Researcher: The target is a TonB C-terminal domain-containing protein from Xanthomonadaceae, and the binder is an antibody Fv.

Target sequence: MKAMSGRTAGDTGKSGKIRERAALLVALSLCLSAQAQSPARDEAALVRAYSRALHDAVHTHWQPPDGADVTGVCALVVRQLPGGDVLDVQPHPTCEYDEAGQASVVDAVFQASPLPYRGYETVFSRELRLMFQTE

Starting design: VH: QVQLVQSGAEVKKTGSSVKVSCKASGYTFTSYFIHWVRQAPGQALEWMGHFNPKSGSTKYNDKFKGRVTLTVDRSMSTAYMELSSLRSEDTAMYYCKTGPFAFDYWGQGTMVTVSS VL: DIVMTQSPDSLAVSLGERATINCKSSQSSQSSQYDYNSVTWYQQKPGQPPKLLIYWNDILESGVPDRFSGSGSGTDFTLTISSLQAEDVAVYYCQNDESKVLTFGQGTKVEIK

This is the structural model for those sequences.
């Protein structure tokens, strides 16, 4: 059971590189190539991390009830405050789930509130697009 | 790995029927809708309908005026599309697909040629 | 019924140049509070089924080169190929999804100039 369209490349292996870059930063005043990472590439990595954190937070609370039809994909539009408090959750008209299935994913988002925020401030969005699907 | 494998090409006469199969593998068959889409030679893609393999519910493009019947065999993980009262303008490549969004897989297509 | 209209019907672009394909929906799935549009872009080469490039307006499918991008809202949507490559010669389709009714544009043929 998947929440959000964040593709499966949950790649956190860069933490060791950050420590190496910090040590390399003492040397980096000597070499222009030590600035190999662009701001756009760092932001893309952070967007992927934010997406995965959102997916994990919401998926933990998703409990489809017996008898609900959760066939297919259900897209949600979520509005939140800075800090991650969920204000509103609306199933997208393309949502394939039946009424009980839609209620279950909406509830999962509210139960996960406040959504991940700390460490993601620069890629935070007041409006999120989440997709739920069977794993 | 997800695969949708369709039955082979068909040559049919006007007024007859055709039934195209679509065997799914690599995922839980009842977890996703199956859509049927056709494409006449040199023409755009045209949606024919969908089937929910869990509930059995269907929806059809009204342009086919009830000539399309969608069914599944859950035990074989196979979807079927039957088109009746064939006309020459039904000559097309017929596709099954899952989707939309990220779970978007297509069968290889089944060419149906309708001649008088 | 929603109609998806692409422009141009065909497009010739030099290698390495930008290609822009437009898609217009006859109706918007946008309310005063929410934009519910869900446009998908496909690439189709001769003898092959369509291949997913972009879904939900601007989300790039895994494994698709980042020279492809989607944009748009309301009724007007765009597929952009920032630097055309030889392997990008194909027909491109936009698709709208409303309650699992799929509506395709008529297609745009992209060729090398």
């Amino acid at each position: 059971m998947k929440a959000m369209s964040g593709r499966t490349a949950g790649d956190t292996g860069k933490s060791g590189k950050i420590r190496e870059r910090a040590a390399l930063l003492v040397a980096l005043s000597l070499c222009l190539s030590a600035q190999a990472q662009s701001p756009a590439r760092d932001e893309a990595a952070l967007v992927r991390a934010y997406s995965r954190a959102l997916h994990d937070a919401v998926h933990t609370h998703w409990q489809p009830p017996d008898g609900a039809d959760v066939t297919g994909v259900c897209a949600l539009v979520v509005r939140q405050l800075p800090g991650g408090d969920v204000l509103d959750v609306q199933p997208h008209p393309t949502c394939e789930y039946d009424e009980a299935g839609q209620a279950s994913v909406v509830d999962a988002v509210f139960q996960a509130s406040p959504l991940p925020y700390r460490g993601y401030e620069t890629v935070f969005s007041r409006e999120l697009r989440l997709m739920f699907q069977t794993e | 790995q997800v695969q949708l494998v369709q039955s082979g090409a068909e040559v049919k006469k006007t007024g007859s029927s055709v039934k195209v199969s679509c065997k799914a593998s690599g995922y839980t068959f009842t977890s996703y809708f199956i859509h049927w889409v056709r494409q006449a030679p040199g023409q755009a893609l045209e949606w024919m309908g969908h089937f929910n393999p869990k509930s059995g519910s269907t929806k059809y493009n009204d342009k086919f005026k009830g000539r399309v019947t969608l069914t599944v065999d859950r035990s074989m993980s196979t979807a079927y599309m039957e088109l009746s009262s064939l006309r020459s303008e039904d000559t097309a490549m017929y596709y099954c697909k899952t989707g939309p969004f990220a779970f978007d897989y297509w069968g290889q297509g089944t060419m149906v040629t309708v001649s008088s | 019924d929603i109609v998806m209209t692409q422009s141009p019907d065909s497009l010739a672009v030099s290698l390495g140049e930008r290609a822009t394909i437009n898609c217009k929906s006859s109706q918007s799935s946008q309310s005063s509070q929410y934009d519910y549009n869900s446009v998908t872009w496909y690439q189709q080469k001769p003898g092959q089924p369509p291949k997913l490039l972009i879904y939900w307006n601007d989300i790039l499918e895994s494994g698709v080169p980042d020279r492809f991008s989607g944009s748009g809202s309301g009724t007007d949507f765009t597929l952009t190929i920032s630097s055309l490559q030889a392997e990008d010669v194909a027909v491109y389709y936009c698709q709208n999804d409303e309650s699992k009714v799929l509506t395709f544009g008529q297609g745009t043929k992209v060729e090398i100039k």

How does it sit?

Modeller: All structures and outcomes here are computed, with each effect coming from a comparison of predicted interfaces rather than a measurement. Numbering runs sequentially along each chain, with HC marking heavy-chain residues and LC light-chain ones.

HC CDR-H1 and CDR-H2 meet the target loop from Asp69 to Val73. HC Phe101 and LC Trp56 lie against target strands around Ala75 and Met131, while LC CDR-L1 and CDR-L3 follow the target from Asp88 to Glu96.

Researcher: The first round is LC D97N, in CDR-L3, where the aspartate rests against target Thr94. What happens?

Modeller: Predicted affinity rises. The asparagine keeps that contact, and HC Pro100 now touches target Glu96. Removing a negative charge near that glutamate may ease repulsion. The change joins the parent sequence, the best design so far, against which each round is compared.

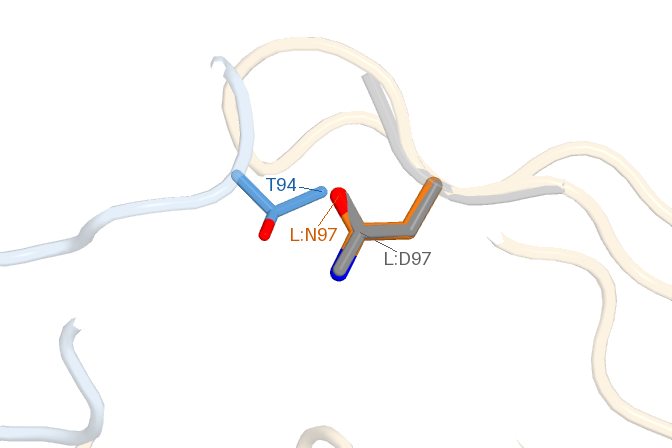
LC D97N beside target Thr94, with the old side chain gray, the new one orange and target residues blue. These views use one predicted model apiece and draw its polar contacts as dashes; the text goes by what most predictions agree on, which may be fewer bonds.

Researcher: What about HC F101Y? This CDR-H3 phenylalanine packs against target Val73, Ala75 and Met131.

Modeller: Predicted binding is stronger, so the change is carried forward. Tyrosine keeps those contacts, and also touches and hydrogen-bonds to target Thr94. The site seems to suit a ring that covers the hydrophobic patch and offers a hydroxyl at its polar edge.

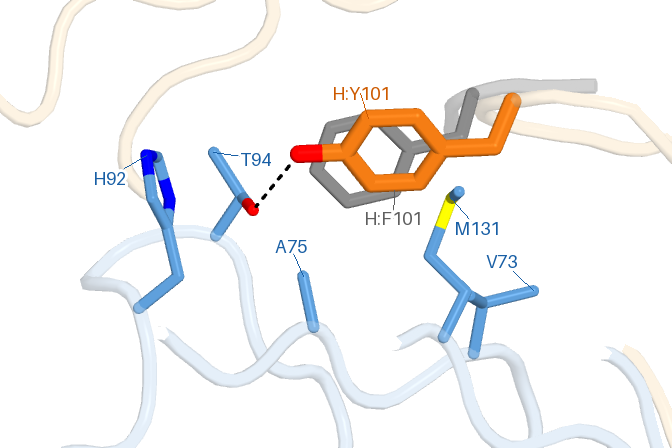
HC F101Y among target Val73, Ala75, His92, Thr94 and Met131.

Researcher: In CDR-L2, LC Trp56 lies against target Ala75, Val77, His92, Arg129 and Met131, with a backbone hydrogen bond to Arg129. How does LC W56Q fare?

Modeller: Predicted affinity falls sharply, and tryptophan stays. Glutamine retains only the backbone bond, and the pose shifts. HC Tyr101 loses target Ala75, LC Gln33 its bond to target Arg79, and LC Ile59 its contact with target Arg129. The broad indole probably anchors the binder across these strands in a way a slim, polar side chain cannot.

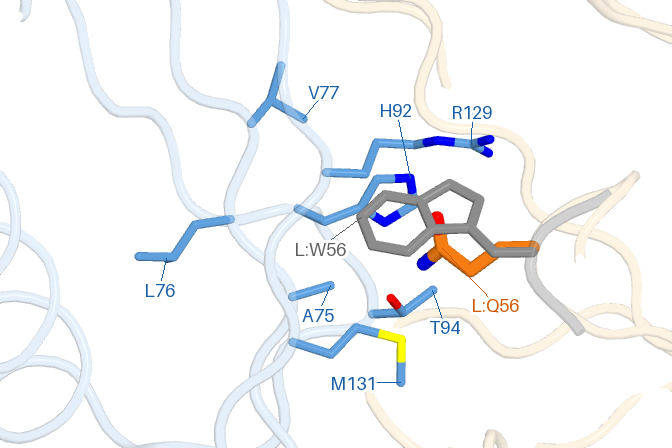
LC W56Q with target Ala75, Val77, His92, Arg129 and Met131.

Researcher: And LC Y36L, in CDR-L1? The tyrosine contacts target Val77, His92 and Pro93, with a backbone hydrogen bond to His92.

Modeller: Predicted affinity is lower, so the parent sequence stands. Leucine holds His92, Pro93 and the backbone bond, but trades Val77 for target Gln90. Losing Val77 may account for the cost.

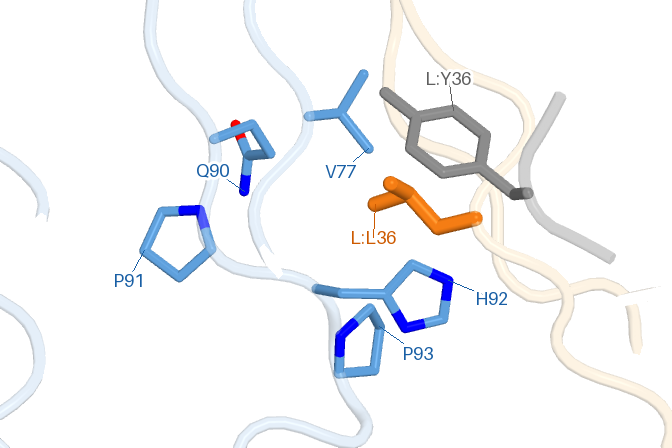
LC Y36L near target Val77, Gln90, His92 and Pro93.

Researcher: HC Tyr101 covers target Val73, Ala75, Thr94 and Met131 and hydrogen-bonds to Thr94. What does HC Y101G do?

Modeller: It makes predicted binding much weaker and is dropped. Glycine has no lasting contact with the target. Removing the ring presumably leaves the hydrophobic patch uncovered, and may loosen CDR-H3 too.

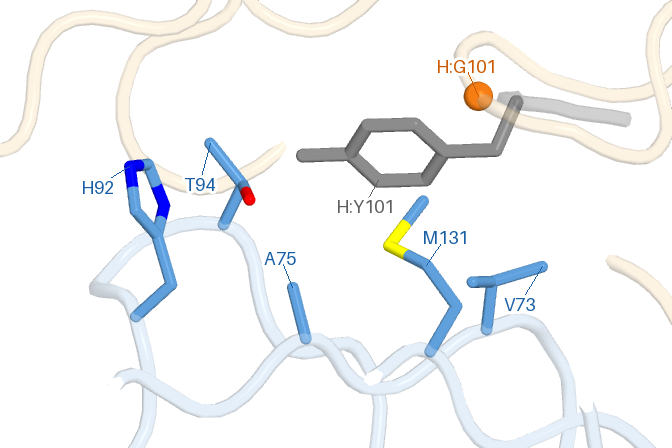
HC Y101G with target Val73, Ala75, Thr94 and Met131.

Researcher: HC Phe33, in CDR-H1, sits against target Thr71 and Glu96. What comes of HC F33Y?

Modeller: Predicted affinity is about the same, and phenylalanine remains. Tyrosine touches the same residues, its hydroxyl apparently finding no partner. Target Thr71 gains a hydrogen bond from HC Asn52 but loses its backbone bond with HC Thr30.

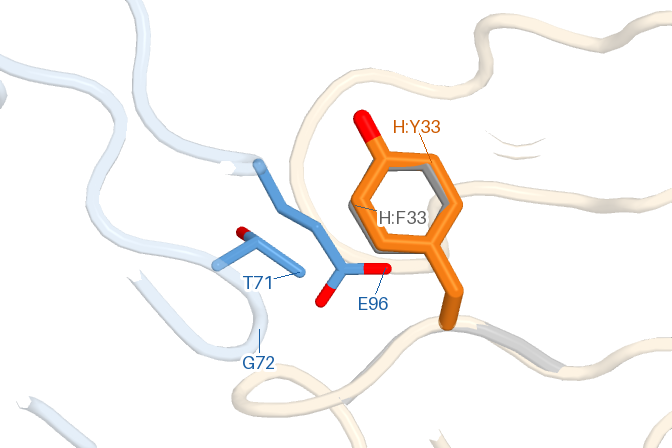
HC F33Y beside target Thr71, Gly72 and Glu96.

Researcher: Next door, HC Tyr32 packs against target Gly72, Val73 and Gln133 and hydrogen-bonds to the backbone of Thr134. What about HC Y32T?

Modeller: Predicted affinity is far lower, so tyrosine is kept. Threonine only grazes target Thr71 and Gly72. The bond between HC Thr30 and Thr71 also goes, as does the packing of HC Tyr101 against target Thr94. Threonine is probably too short to span the target's loop and its C-terminal strand.

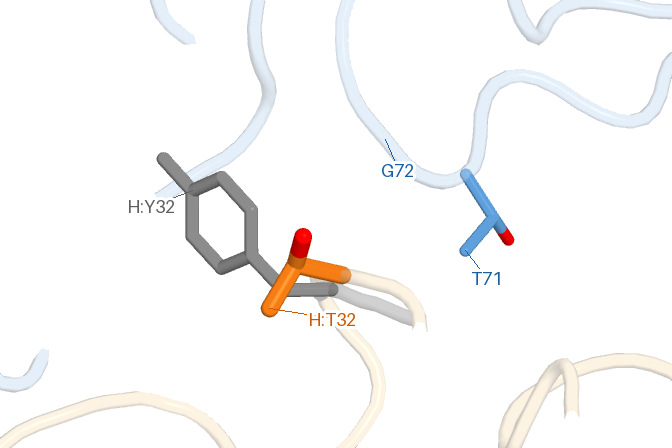
HC Y32T near target Thr71 and Gly72.

Researcher: This round pairs LC E98Q with LC L102Y, both in CDR-L3. Neither old residue has a steady hold on the target. What is the result?

Modeller: Predicted affinity rises, and both enter the parent sequence. LC Gln98 brushes target His92, Pro93 and Thr94, while LC Tyr102 brushes Thr94 and Glu96. LC Lys100 moves its packing from Glu96 to Thr94, HC Tyr101 stops packing against Thr94, and LC Tyr34 loses target Val77. These faint new contacts explain little. Less negative charge near Glu96 could help, but neither change can be credited alone.

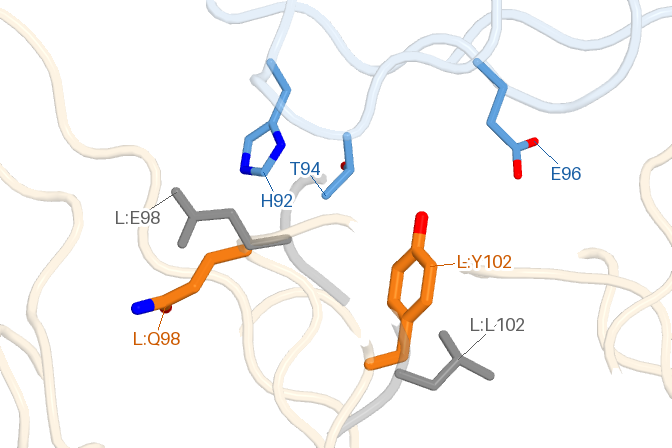
LC E98Q and LC L102Y with target His92, Thr94 and Glu96.

Researcher: How does LC Y36L do in this parent sequence? The tyrosine still meets target Val77, His92 and Pro93, with its backbone bond to His92.

Modeller: This time predicted binding is essentially unchanged, and the change is not adopted. Leucine keeps all those contacts and adds target Gln90, while LC Tyr34 regains Val77. That fits the idea that losing Val77 matters in the earlier round. A ring seems dispensable here, depending on the surrounding sequence.

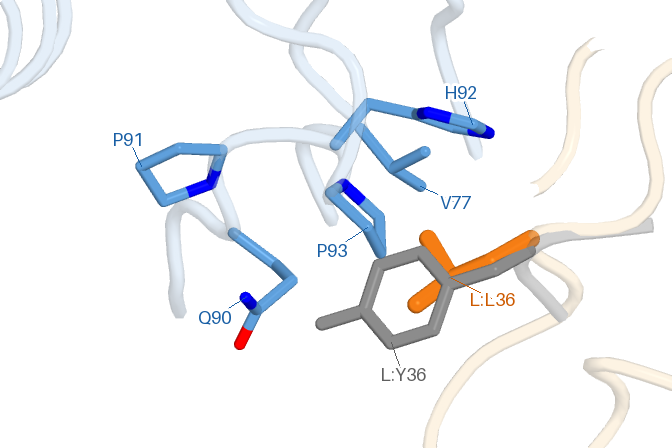
LC Y36L among target Val77, Gln90, Pro91, His92 and Pro93.

Researcher: HC Ser55, in CDR-H2, only skims target Asp69. What happens with HC S55H?

Modeller: Predicted affinity holds level, so serine stays. Histidine packs against Asp69 and LC Tyr34 picks up target Val77, but HC Thr30 loses its bond to target Thr71. Extra contact with a polar loop residue may simply be worth little.

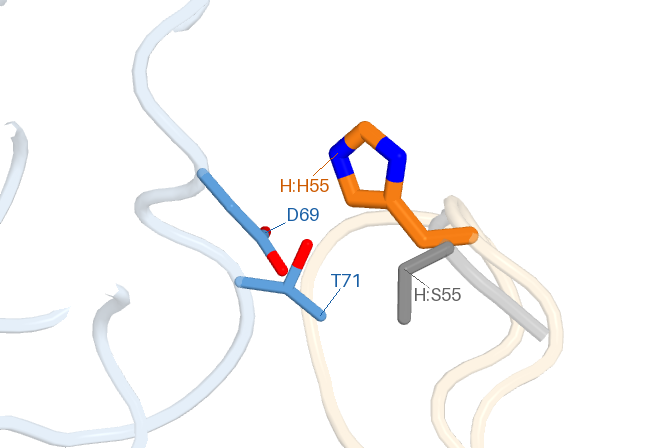
HC S55H beside target Asp69 and Thr71.

Researcher: And HC G26I? This CDR-H1 glycine makes no consistent target contact.

Modeller: There is no real difference in predicted affinity, and the parent sequence stands. Isoleucine makes no steady contact either. HC Tyr32 loses target Gly72, Val73 and its bond to Thr134, while HC His35 gains a hydrogen bond to target Glu96 and HC Phe103 meets target Gln133. These gains and losses may cancel.

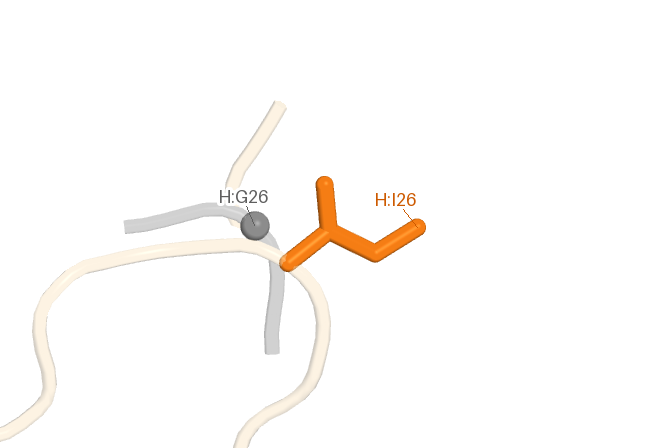
HC G26I, with no target residue close enough to be drawn.

Researcher: Consider LC Y36F together with LC Y55P. LC Tyr36 has its contacts with target Val77, His92 and Pro93, and the framework residue LC Tyr55 rests against target Met131. How do they fare?

Modeller: Predicted binding is weaker, and neither is kept. Phenylalanine preserves the old contacts, backbone bond included, and adds target Gln90, whereas proline loses Met131. LC Trp56 loses its backbone bond to target Arg129, and HC Tyr101 loses target Ala75. HC Pro100 and LC Tyr102 gain packing against target Glu96 and Thr94, respectively. Proline disturbing the neighbouring tryptophan is a plausible cause, though this round cannot separate the two changes.

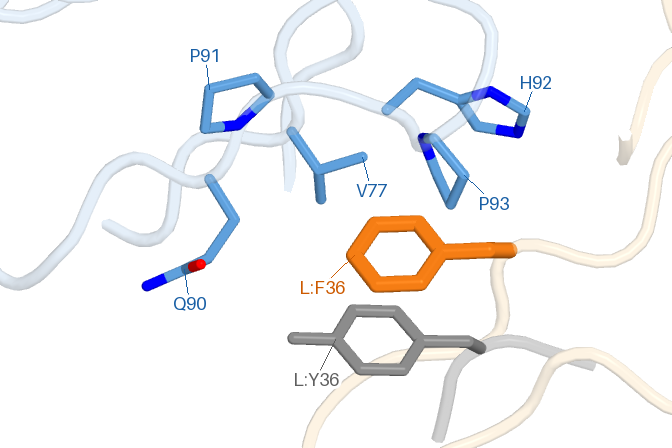
LC Y36F with target Val77, Gln90, His92 and Pro93.

Researcher: What about LC Y36V, replacing that same tyrosine against target Val77, His92 and Pro93?

Modeller: Predicted affinity falls a long way, so tyrosine remains. Valine touches only Pro93, the backbone bond to His92 disappears, and the pose shifts. Target Thr94 exchanges packing from LC Lys100 for HC Tyr101, and HC Asn52 bonds to target Thr71. Since leucine and phenylalanine both keep His92, the likely problem is valine's short reach, or its branching close to the backbone.

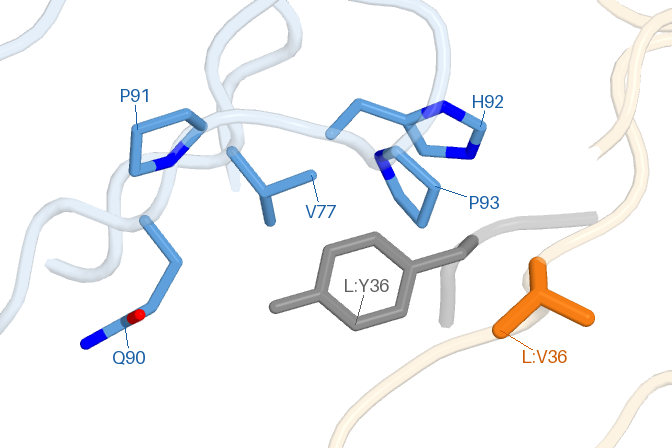
LC Y36V near target Val77, Gln90, His92 and Pro93.

Researcher: HC Thr28, in CDR-H1, has no stable contact with the target. What does HC T28A do?

Modeller: Predicted affinity hardly moves, and the change is left out. Alanine just grazes target Ile18, which suggests a peripheral position.

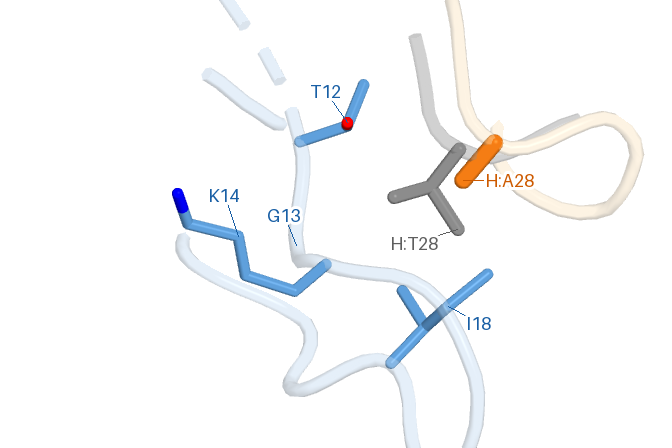
HC T28A with target Thr12, Gly13, Lys14 and Ile18.

Researcher: Now HC G99N comes with LC W56M. The CDR-H3 glycine lightly touches target Glu96, and the tryptophan spans target Ala75, Val77, His92, Arg129 and Met131. What follows?

Modeller: Predicted binding is far weaker, and both are discarded. The model cannot place this variant with confidence, so no new contacts can be described. Losing the indole is a reasonable suspect given LC W56Q, but asparagine could also crowd CDR-H3.

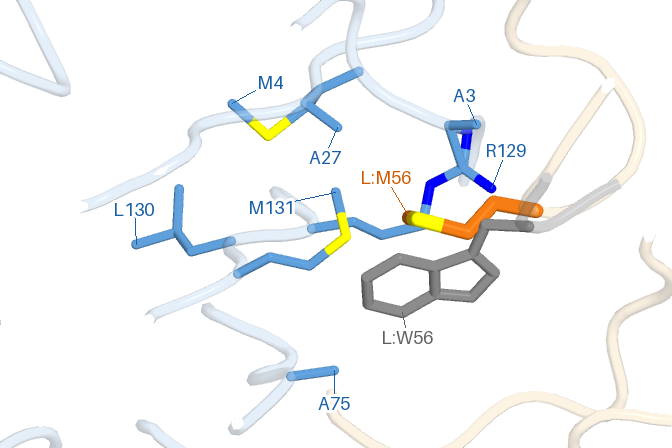
LC W56M overlaid on the parent sequence's pose, with target Ala75, Arg129, Leu130 and Met131.

Researcher: HC Thr30, in CDR-H1, makes a backbone hydrogen bond to target Thr71. What about HC T30I?

Modeller: Predicted affinity stays much as it is, and threonine is retained. Isoleucine makes the same bond, so the side chain probably matters little.

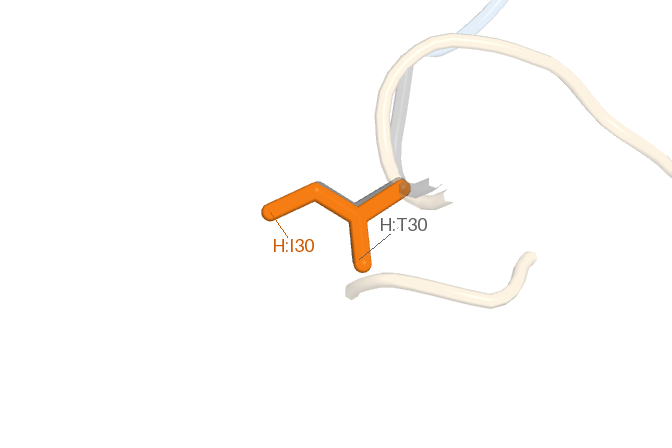
HC T30I, with no target residue near enough to be shown.

Researcher: In CDR-H2, HC Asn52 hydrogen-bonds to target Asp69 and packs against Thr71. How does HC N52R turn out?

Modeller: Predicted affinity is lower, so asparagine stays. Arginine packs against Asp69 and forms a salt bridge with it, and hydrogen-bonds to Thr71 and the backbone of target Glu96, while HC Thr30 loses its bond to Thr71. The contacts alone don't explain the drop. Confining a long, charged side chain may cost more than its bonds return.

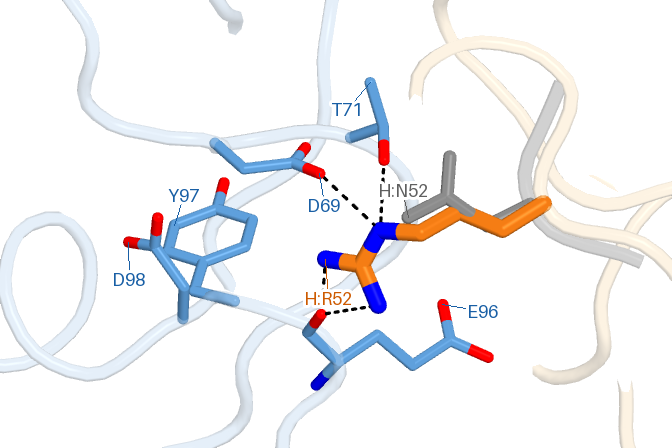
HC N52R among target Asp69, Thr71, Glu96, Tyr97 and Asp98.

Researcher: Which design is best overall?

Modeller: The one carrying HC F101Y with LC D97N, E98Q and L102Y. Its predicted affinity is far higher than the starting design's, and its interface is modelled with confidence.

Final design: VH: QVQLVQSGAEVKKTGSSVKVSCKASGYTFTSYFIHWVRQAPGQALEWMGHFNPKSGSTKYNDKFKGRVTLTVDRSMSTAYMELSSLRSEDTAMYYCKTGPYAFDYWGQGTMVTVSS VL: DIVMTQSPDSLAVSLGERATINCKSSQSSQSSQYDYNSVTWYQQKPGQPPKLLIYWNDILESGVPDRFSGSGSGTDFTLTISSLQAEDVAVYYCQNNQSKVYTFGQGTKVEIK

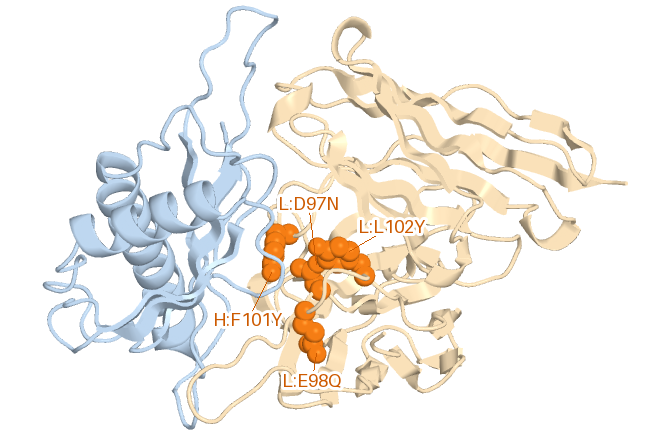
The whole final complex, with the target pale blue, the binder pale orange and side chains that differ from the start as orange spheres.

Researcher: What does this target want from a binder?

Modeller: The predictions favor large aromatic side chains at the centre. Tryptophan at LC 56 spans the target strands around Ala75, Val77 and Met131. Tyrosine at HC 101 covers the adjoining patch and bonds to target Thr94, and tyrosine at HC 32 links target Gly72 and Val73 to the C-terminus. LC 36 needs enough reach for target Val77, His92 and Pro93, which tyrosine supplies in both backgrounds and leucine in only one.

Near target Thr94 and Glu96, the predictions favor neutral amides over acids in CDR-L3, clearly at LC 97 and tentatively at LC 98, which changes only alongside LC 102. Salt bridges from LC Asp58 to target Arg129 and HC Lys54 to target Glu20 appear in the final model, but their value is untested. The changes at HC 26, 28, 30, 33 and 55 make little predicted difference.

The predictions argue against shrinking the central aromatics, against valine at LC 36 and arginine at HC 52, and possibly against proline at LC 55.